# Reading a Protein Interface: Substitutions in a Minibinder Against Beta-Hydroxyacyl-ACP Dehydratase

Target, beta-hydroxyacyl-ACP dehydratase from Bacteriovoracales (possibly one domain of it): MLLDRDAVIGFLPHRPPFLFIDSVKEITPSQAVIDEPTNTDTRKLVGTKVVCEFTVRDDLEILKGHFPGNPILPGVVQIEMMAQCSAFTPLAMKSLDLSKTKVETLLISCDKSKFRQPIYPGMKLEIHAVMEKCRGTLASYNCEVFHAGKKVSEVSFMAKLDIVQKEA

Starting minibinder, 87 residues: GGDDALEAALLYLLLMIVLVDSEDEDEQARVRRLLRSSGALTDERIANVRRMRDALAEVADEPGFDEAEVEAKARLYQSLVDDHDHH

Here is the predicted structure of the unmutated complex.
């Protein structure tokens, strides 16, 4: 486990009940970053993968209204969860000032958004985010949510990378 | 954030998703009106919409991004800005 809950809270600006990441399990830097850890070219982040975890608690406020007697995690929350997971990709690049660098979700592509199975309270989720493209300040991400080894949802979106390098 | 942080953030995200996903001009107009009238599009959020529009405009002919899609999204965000500025 790379980041526990306390470290997640220290990194993300989100707070309960709008915090949908319990931990960061693993970050696999792109091969380009592995090959040159001092690399400062943010385009080299393409291929970086983040794996996060989230357990759907029974007492999530959102589930009381969606739907009474049949609690199901809303698709918009699943998309937000995947976006929060993508925000950890800058940790893969050692040159970045992590206190000032952020990933801001700008766009969501509907033709790559799929909700394959309902997500219920008690389910343990594994969230995967992969940076697919990066040009200038824009990146695209492919994200997936898994339960018990099966993909239950996925989305693609664009994000703005507000990159700040550490001072030399 | 504030007392409305969760409800406003979820409503904003939902309406932005519906807006971005829509290819129906009447539906887009309806969603833009709802964003404005619901209070979900706060001054801070409209400033973020302007930043999103500007970030999309910075992508000129970049391989790997569909220029037509980028331009369509930029125009969509511009429509939100225009609606806000006129009211």
């Amino acid at each position: 486990m790379l980041l526990d809950r306390d470290a997640v809270i220290g990194f993300l600006p989100h707070r309960p009940p709008f915090l949908f990441i319990d931990s960061v399990k693993e970050i696999t830097p792109s091969q380009a970053v592995i090959d040159e850890p001092t690399n400062t070219d943010t385009r080299k982040l393409v291929g970086t993968k983040v794996v996060c975890e989230f357990t759907v608690r029974d007492d999530l406020e959102i589930l009381k209204g969606h739907f009474p007697g049949n609690p199901i995690l809303p698709g918009v929350v699943q998309i937000e969860m995947m976006a929060q997971c993508s925000a950890f990709t800058p940790l893969a690049m050692k040159s970045l000032d992590l206190s000032k660098t952020k990933v801001e979700t700008l766009l969501i592509s509907c033709d790559k958004s799929k909700f394959r199975q309902p997500i219920y309270p008690g389910m343990k989720l594994e969230i995967h985010a992969v940076m697919e493209k990066c040009r200038g300040t824009l990146a695209s991400y492919n994200c997936e949510v898994f339960h018990a080894g099966k993909k239950v949802s996925e989305v693609s979106f664009m994000a703005k990378l507000d990159i700040v390098q550490k001072e030399a | 954030g504030g007392d409305d942080a969760l409800e406003a953030a979820l409503l904003y995200l939902l309406l932005m998703i519906v807006l971005v996903d829509s290819e129906d001009e009447d539906e887009q107009a309806r969603v833009r009106r709802l964003l404005r009238s619901s209070g979900a599009l706060t001054d801070e959020r409209i400033a973020n919409v302007r930043r999103m529009r500007d970030a999309l405009a910075e992508v000129a002919d970049e391989p790997g991004f569909d220029e037509a899609e980028v331009e369509a999204k930029a125009r969509l965000y511009q429509s939100l800005v225009d609606d806000h500025d006129h009211h």

The target offers two neighboring surfaces. One is greasy, built from Pro17 and Phe18 in a loop and Ile62, Val76 and Val77 in helices, with the acidic Glu61 and Glu80 close by. The other is a set of strands: Leu106 to Asp111, Lys133 to Arg135, Leu138 to Ser140, and Met158 to Asp162.

The starting binder lays helix 1 along the greasy surface, through Leu6, Ala9, Leu10, Leu13 and Ile17. Helix 3 and the loop after it cover the strands, with Phe65 reaching Arg135, Leu138 and Met158. The structures are computed, and the effects on binding are reasonable estimates from a prediction model, not laboratory measurements.

Each candidate changes two binder residues in the current lead, the best design so far.

## 1. Ala55 to Ile, Glu69 to Leu

What happens when Ala55 in helix 3 becomes Ile and Glu69 in helix 4 becomes Leu? This candidate is much less likely to bind, by the model, and the current lead stays as it was. Ala55 rests against the target's Lys160, while Glu69 only grazes Ser109. The model gives no trustworthy placement for the new pair, so their contacts can't be read. One possible reason is that the bulkier Ile crowds a place where small Ala fits.

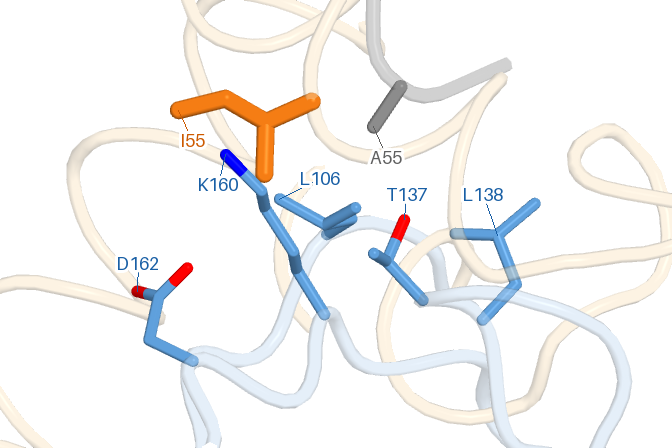
Ala55 to Ile, laid onto the earlier design's pose, with the old side chain in gray, the new one in orange and target residues, including Leu138 and Lys160, in blue. Only one of the repeated predictions is pictured each time, with dashes for its possible hydrogen bonds; the text counts only contacts that most of the models share.

## 2. Leu10 to Val, Met52 to Gln

Can Leu10 in helix 1 be trimmed to Val while Met52 in helix 3 becomes Gln? The candidate is a poorer predicted binder, and neither substitution is kept. In the lead, Leu10 covers the target's Phe18 and Ile62, and Met52 lies against Leu106. The new pose is too uncertain to show what replaces those contacts. Both substitutions give up greasy surface, which may be the cost, though the pair can't be separated.

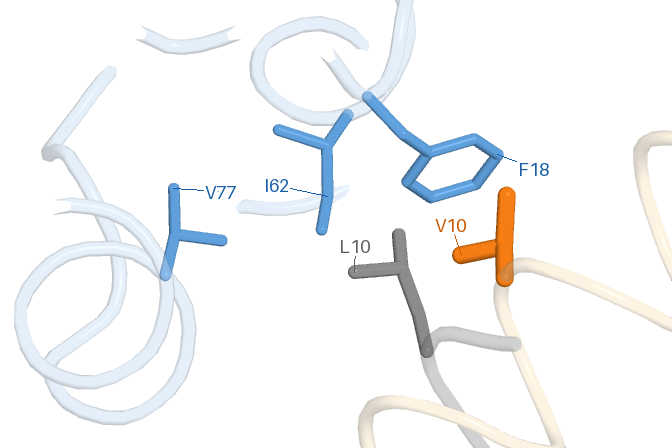
Leu10 to Val, near Phe18, Ile62 and Val77 of the target.

## 3. Leu14 to Gln, Phe65 to Val

How does the binder respond to Gln at position 14 in helix 1 and Val at position 65 in the loop before helix 4? Predicted affinity decreases, so the current lead remains. Leu14 has only a slight contact with the target's Val76, but Phe65 spans Arg135, Leu138 and Met158. The variant's own pose is unreliable. Val is much smaller than Phe and has no ring, so it probably covers less of that surface.

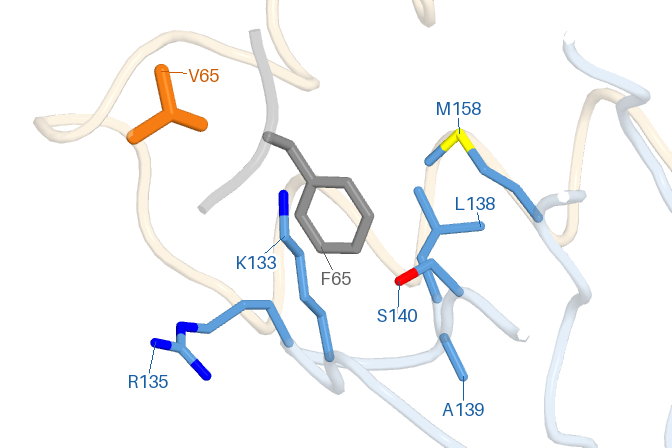
Phe65 to Val, laid onto the earlier design's pose, near Arg135, Leu138 and Met158 of the target.

## 4. Asp21 to Lys, Ala55 to Asn

Would a reversed charge at position 21, at the end of helix 1, work alongside Asn at position 55 in helix 3? The pair is predicted to weaken binding, and the lead does not change. The side chain of Asp21 hydrogen-bonds to the backbone of the target's Cys110, and Ala55 touches Lys160. No dependable pose shows what the new residues do. Asn, like Ile earlier, is larger than Ala, so crowding at position 55 is again possible, but Lys21 could equally be responsible.

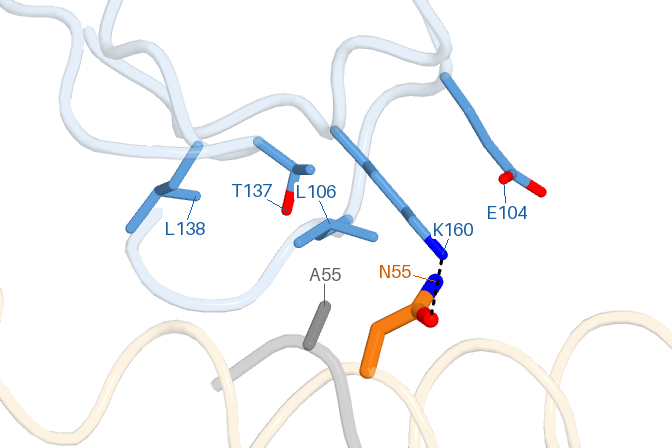
Ala55 to Asn, near Leu106, Leu138 and Lys160 of the target.

## 5. Leu13 to Ile, Pro63 to Asp

What if Leu13 in helix 1 becomes Ile and Pro63 in the loop becomes Asp? This candidate is more likely to bind, by the model, and becomes the current lead with both substitutions. Ile13 keeps Leu13's contacts with the target's Val76 and Glu80 and adds Phe18. Pro63 hardly met Arg135; Asp63 forms a salt bridge with it. Some contacts disappear, including the Asp21 hydrogen bond to Cys110. The new pairing of opposite charges is a likely contributor, but the two substitutions were not tested apart.

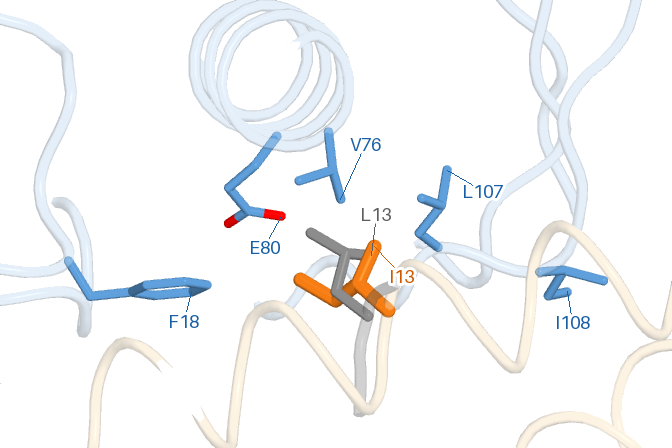
Leu13 to Ile, near Phe18, Val76 and Glu80 of the target.

## 6. Phe65 to Lys, Lys73 to Leu

Can the loop's Phe65 become Lys while Lys73 in helix 4 becomes Leu? The combination is predicted to be strongly deleterious, and the lead is unchanged. There, Phe65 reaches Lys133, Cys134, Arg135, Leu138, Ala139 and Met158 of the target, and Lys73 touches Ser109 and Met158. The variant's contacts are too uncertain to describe. A positive charge beside Lys133 and Arg135 is probably unwelcome, although Leu73 may also play a part.

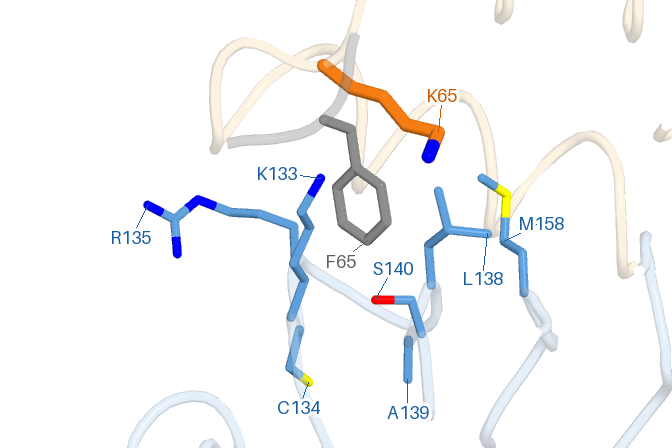
Phe65 to Lys, laid onto the earlier design's pose, near Lys133, Arg135 and Leu138 of the target.

## 7. Asp3 to Met, Leu10 to Arg

Does helix 1 tolerate Met at position 3 together with Arg at position 10? It is a far poorer predicted binder, so both substitutions are dropped. Asp3 sits against the target's Glu61, a pairing of like charges, while Leu10 is surrounded by Phe18, Ile62, Val76 and Val77. The model offers no clear replacement for either set of contacts. A charged Arg is a plausible misfit in such greasy surroundings, but Met3 can't be ruled out as a cause.

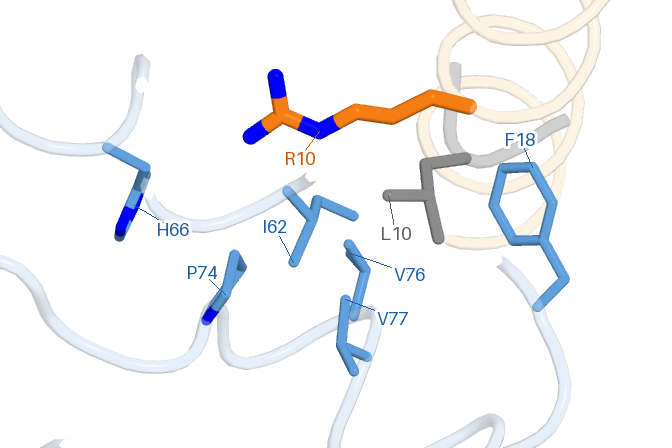
Leu10 to Arg, near Phe18, Ile62, Val76 and Val77 of the target.

## 8. Asp21 to Val, Met52 to Gln

What follows from Val at position 21 in helix 1 and Gln at position 52 in helix 3? Predicted affinity decreases sharply, and the current lead stands. Val21 makes a fuller contact with the target's Cys110 than Asp21 did. Gln52, however, holds only Leu106, where Met52 also reached Ile108 and Lys160. Helix 1 changes its contacts too, and Leu10 loses Val76. Polar Gln may suit this greasy spot less well than Met, though the pair was judged together.

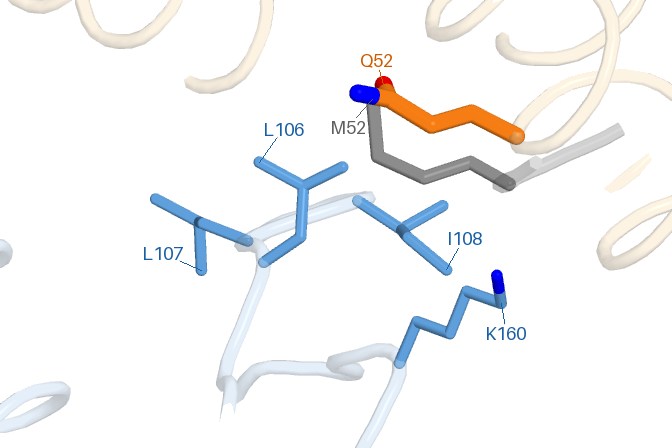
Met52 to Gln, near Leu106, Ile108 and Lys160 of the target.

## 9. Leu10 to Tyr, Ile13 to Val

Could an aromatic residue serve at position 10 in helix 1 if Ile13, one turn along, becomes Val? By the model, this candidate is far less likely to bind, and the lead keeps Leu10 and Ile13. Tyr10 still meets the target's Phe18 and Ile62 but loses Val76 and Val77. Val13 keeps Phe18 and loses Val76 and Glu80. Ile17 picks up Val76 and Glu80, evidently without making up the difference. The larger, more polar Tyr may fit poorly here, and the shorter Val may reach less.

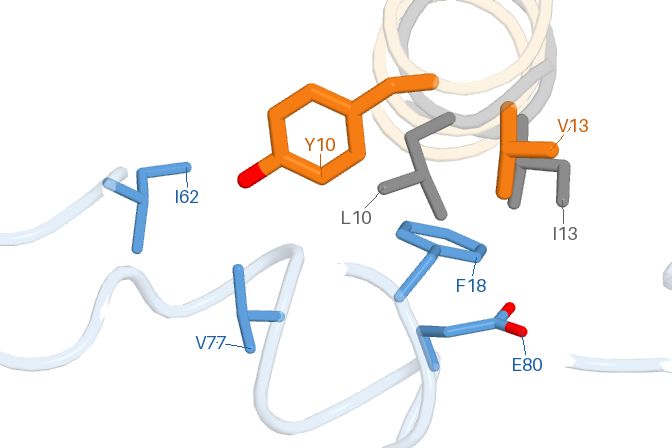
Leu10 to Tyr and Ile13 to Val, with the old binder laid onto the new pose, near Phe18, Ile62, Val77 and Glu80 of the target.

## 10. Asn48 to Leu, Lys73 to Arg

How do Leu at position 48 in helix 3 and Arg at position 73 in helix 4 compare with the lead? They are predicted to weaken binding greatly, and neither is carried forward. Asn48 contacts the target's Leu106, and Lys73 contacts Ser109 and Met158. The new arrangement can't be trusted in detail. The contacts don't explain the result: Leu could be expected to suit Leu106, and Arg keeps the positive charge of Lys.

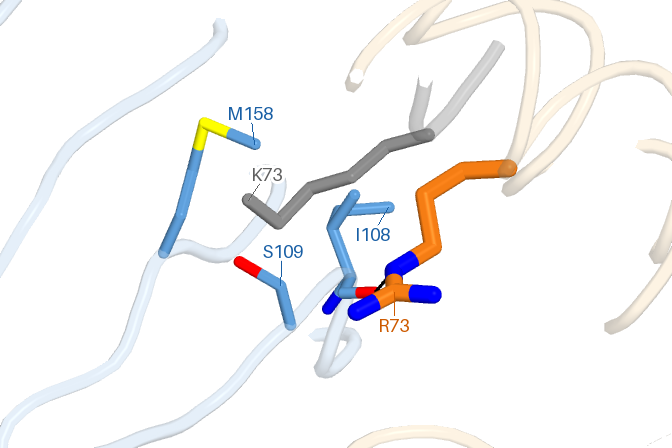
Lys73 to Arg, near Ile108, Ser109 and Met158 of the target.

## 11. Val70 to Leu, Tyr77 to Phe

What do a longer side chain at position 70 and the loss of a hydroxyl at position 77 do, both in helix 4? The candidate is a far better predicted binder and becomes the current lead with both substitutions. Val70 only brushed the target's Met158; Leu70 meets Arg135, Leu138 and Met158. Phe77 keeps contact with Ile108 but gives up the Tyr side chain's hydrogen bond to that residue's backbone. Leu's greater reach probably helps, although Phe77 may share the credit.

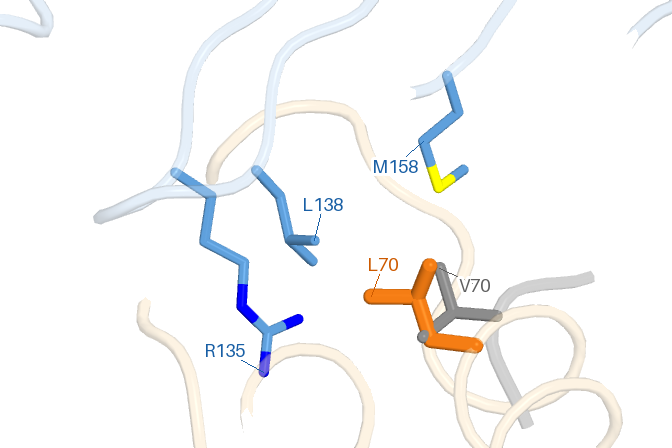
Val70 to Leu, near Arg135, Leu138 and Met158 of the target.

## 12. Phe65 to Met, Phe77 to Val

Can both Phe65 in the loop and Phe77 in helix 4 give way to residues without rings, Met and Val? The change is predicted to be highly deleterious, and the lead keeps both Phe residues. Phe65 had touched six target residues and Phe77 had touched Ile108, yet neither replacement holds a lasting contact. Nearby, Glu58 and Ala60 also lose Arg135. Losing two broad aromatic surfaces is a reasonable explanation, with the share of each unknown.

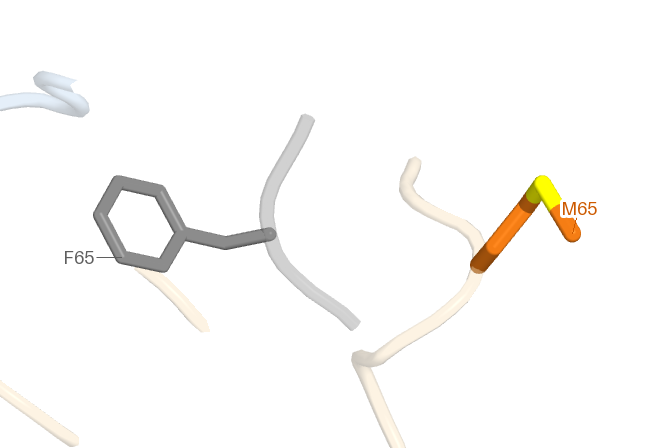
Phe65 to Met, with the old binder laid onto the new pose and no target residue close enough to be drawn.

## 13. Met52 to Leu, Glu67 to Asp

Are Leu for Met52 in helix 3 and Asp for Glu67 in helix 4 close enough in character to be exchanged? The pair is predicted to be neutral, so the current lead is retained. Leu52 touches the same target residues as Met52: Leu106, Ile108 and Lys160. Asp67 preserves the salt bridge with Arg135. Elsewhere, the salt bridge between the binder's Arg51 and the target's Glu104 is lost. Keeping greasy character at one position and negative charge at the other probably accounts for the small effect.

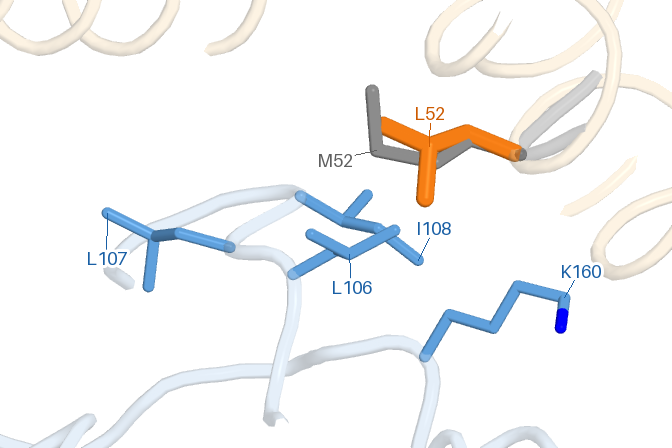
Met52 to Leu, near Leu106, Ile108 and Lys160 of the target.

## 14. Gly2 to Arg, Leu76 to Ile

Does it matter if Gly2, at the start of helix 1, becomes Arg while Leu76 in helix 4 becomes Ile? The model predicts stronger binding, and both substitutions enter the current lead. Gly2 was at the edge of contact with the target's Pro17, whereas Arg2 lies firmly against it. Position 76 has no lasting target contact before or after. The longer Arg side chain may therefore account for the gain, but an indirect effect of Ile76 remains possible.

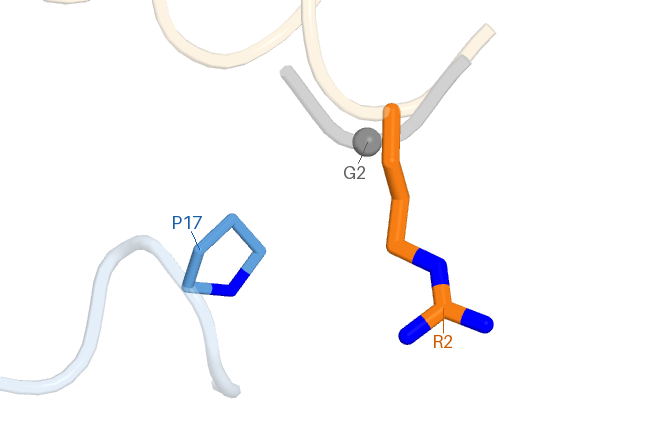
Gly2 to Arg, near Pro17 of the target.

## 15. Ala5 to Glu, His87 to Gln

What can two positions away from the target contribute, with Glu replacing Ala5 in helix 1 and Gln replacing His87 in the tail? Predicted affinity is essentially unchanged, and the lead does not take them up. Neither position holds a target contact in either version. Phe65 gains Ser140 and Leu70 regains Arg135, with no clear benefit. Distance from the interface is the simplest explanation.

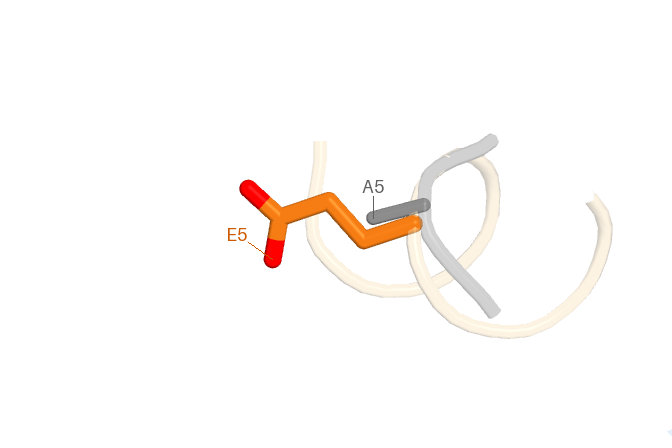
Ala5 to Glu, with no target residue close enough to be drawn.

## The best design and its lessons

The overall best is the lead set by Gly2 to Arg and Leu76 to Ile, which also carries Ile13, Asp63, Leu70 and Phe77. It is a far better predicted binder than the starting design.

Final minibinder: GRDDALEAALLYILLMIVLVDSEDEDEQARVRRLLRSSGALTDERIANVRRMRDALAEVADEDGFDEAELEAKARIFQSLVDDHDHH

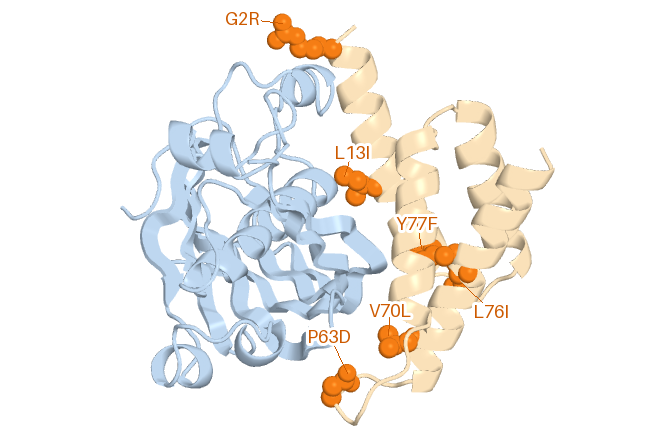
The whole final complex, with the target in pale blue, the binder in pale orange and the side chains that differ from the start as orange spheres.

For the greasy surface around Phe18, Ile62, Val76 and Val77, the predictions favor Leu at position 10 and Ile at position 13 of the binder. Val, Arg and Tyr at position 10 all appear in weaker candidates, each with a second substitution. Arg at position 2 looks useful against Pro17.

Over the strands, Phe65 appears central: Val, Lys and Met there all accompany losses. Leu70 and Phe77 extend the greasy cover over Met158 and Ile108. Position 52 seems to accept Met or Leu, while both candidates with Gln do worse. Position 55 is best left as small Ala on present evidence, and Lys73 is best left alone, though the reason is unclear.

Around Arg135, the predictions favor negative charge, from Asp63 and from either Glu or Asp at position 67. What to avoid is polar or charged side chains against the greasy patches, and added positive charge beside Lys133 and Arg135. Because substitutions came in pairs, most of these lessons are leads to test one at a time, not settled rules.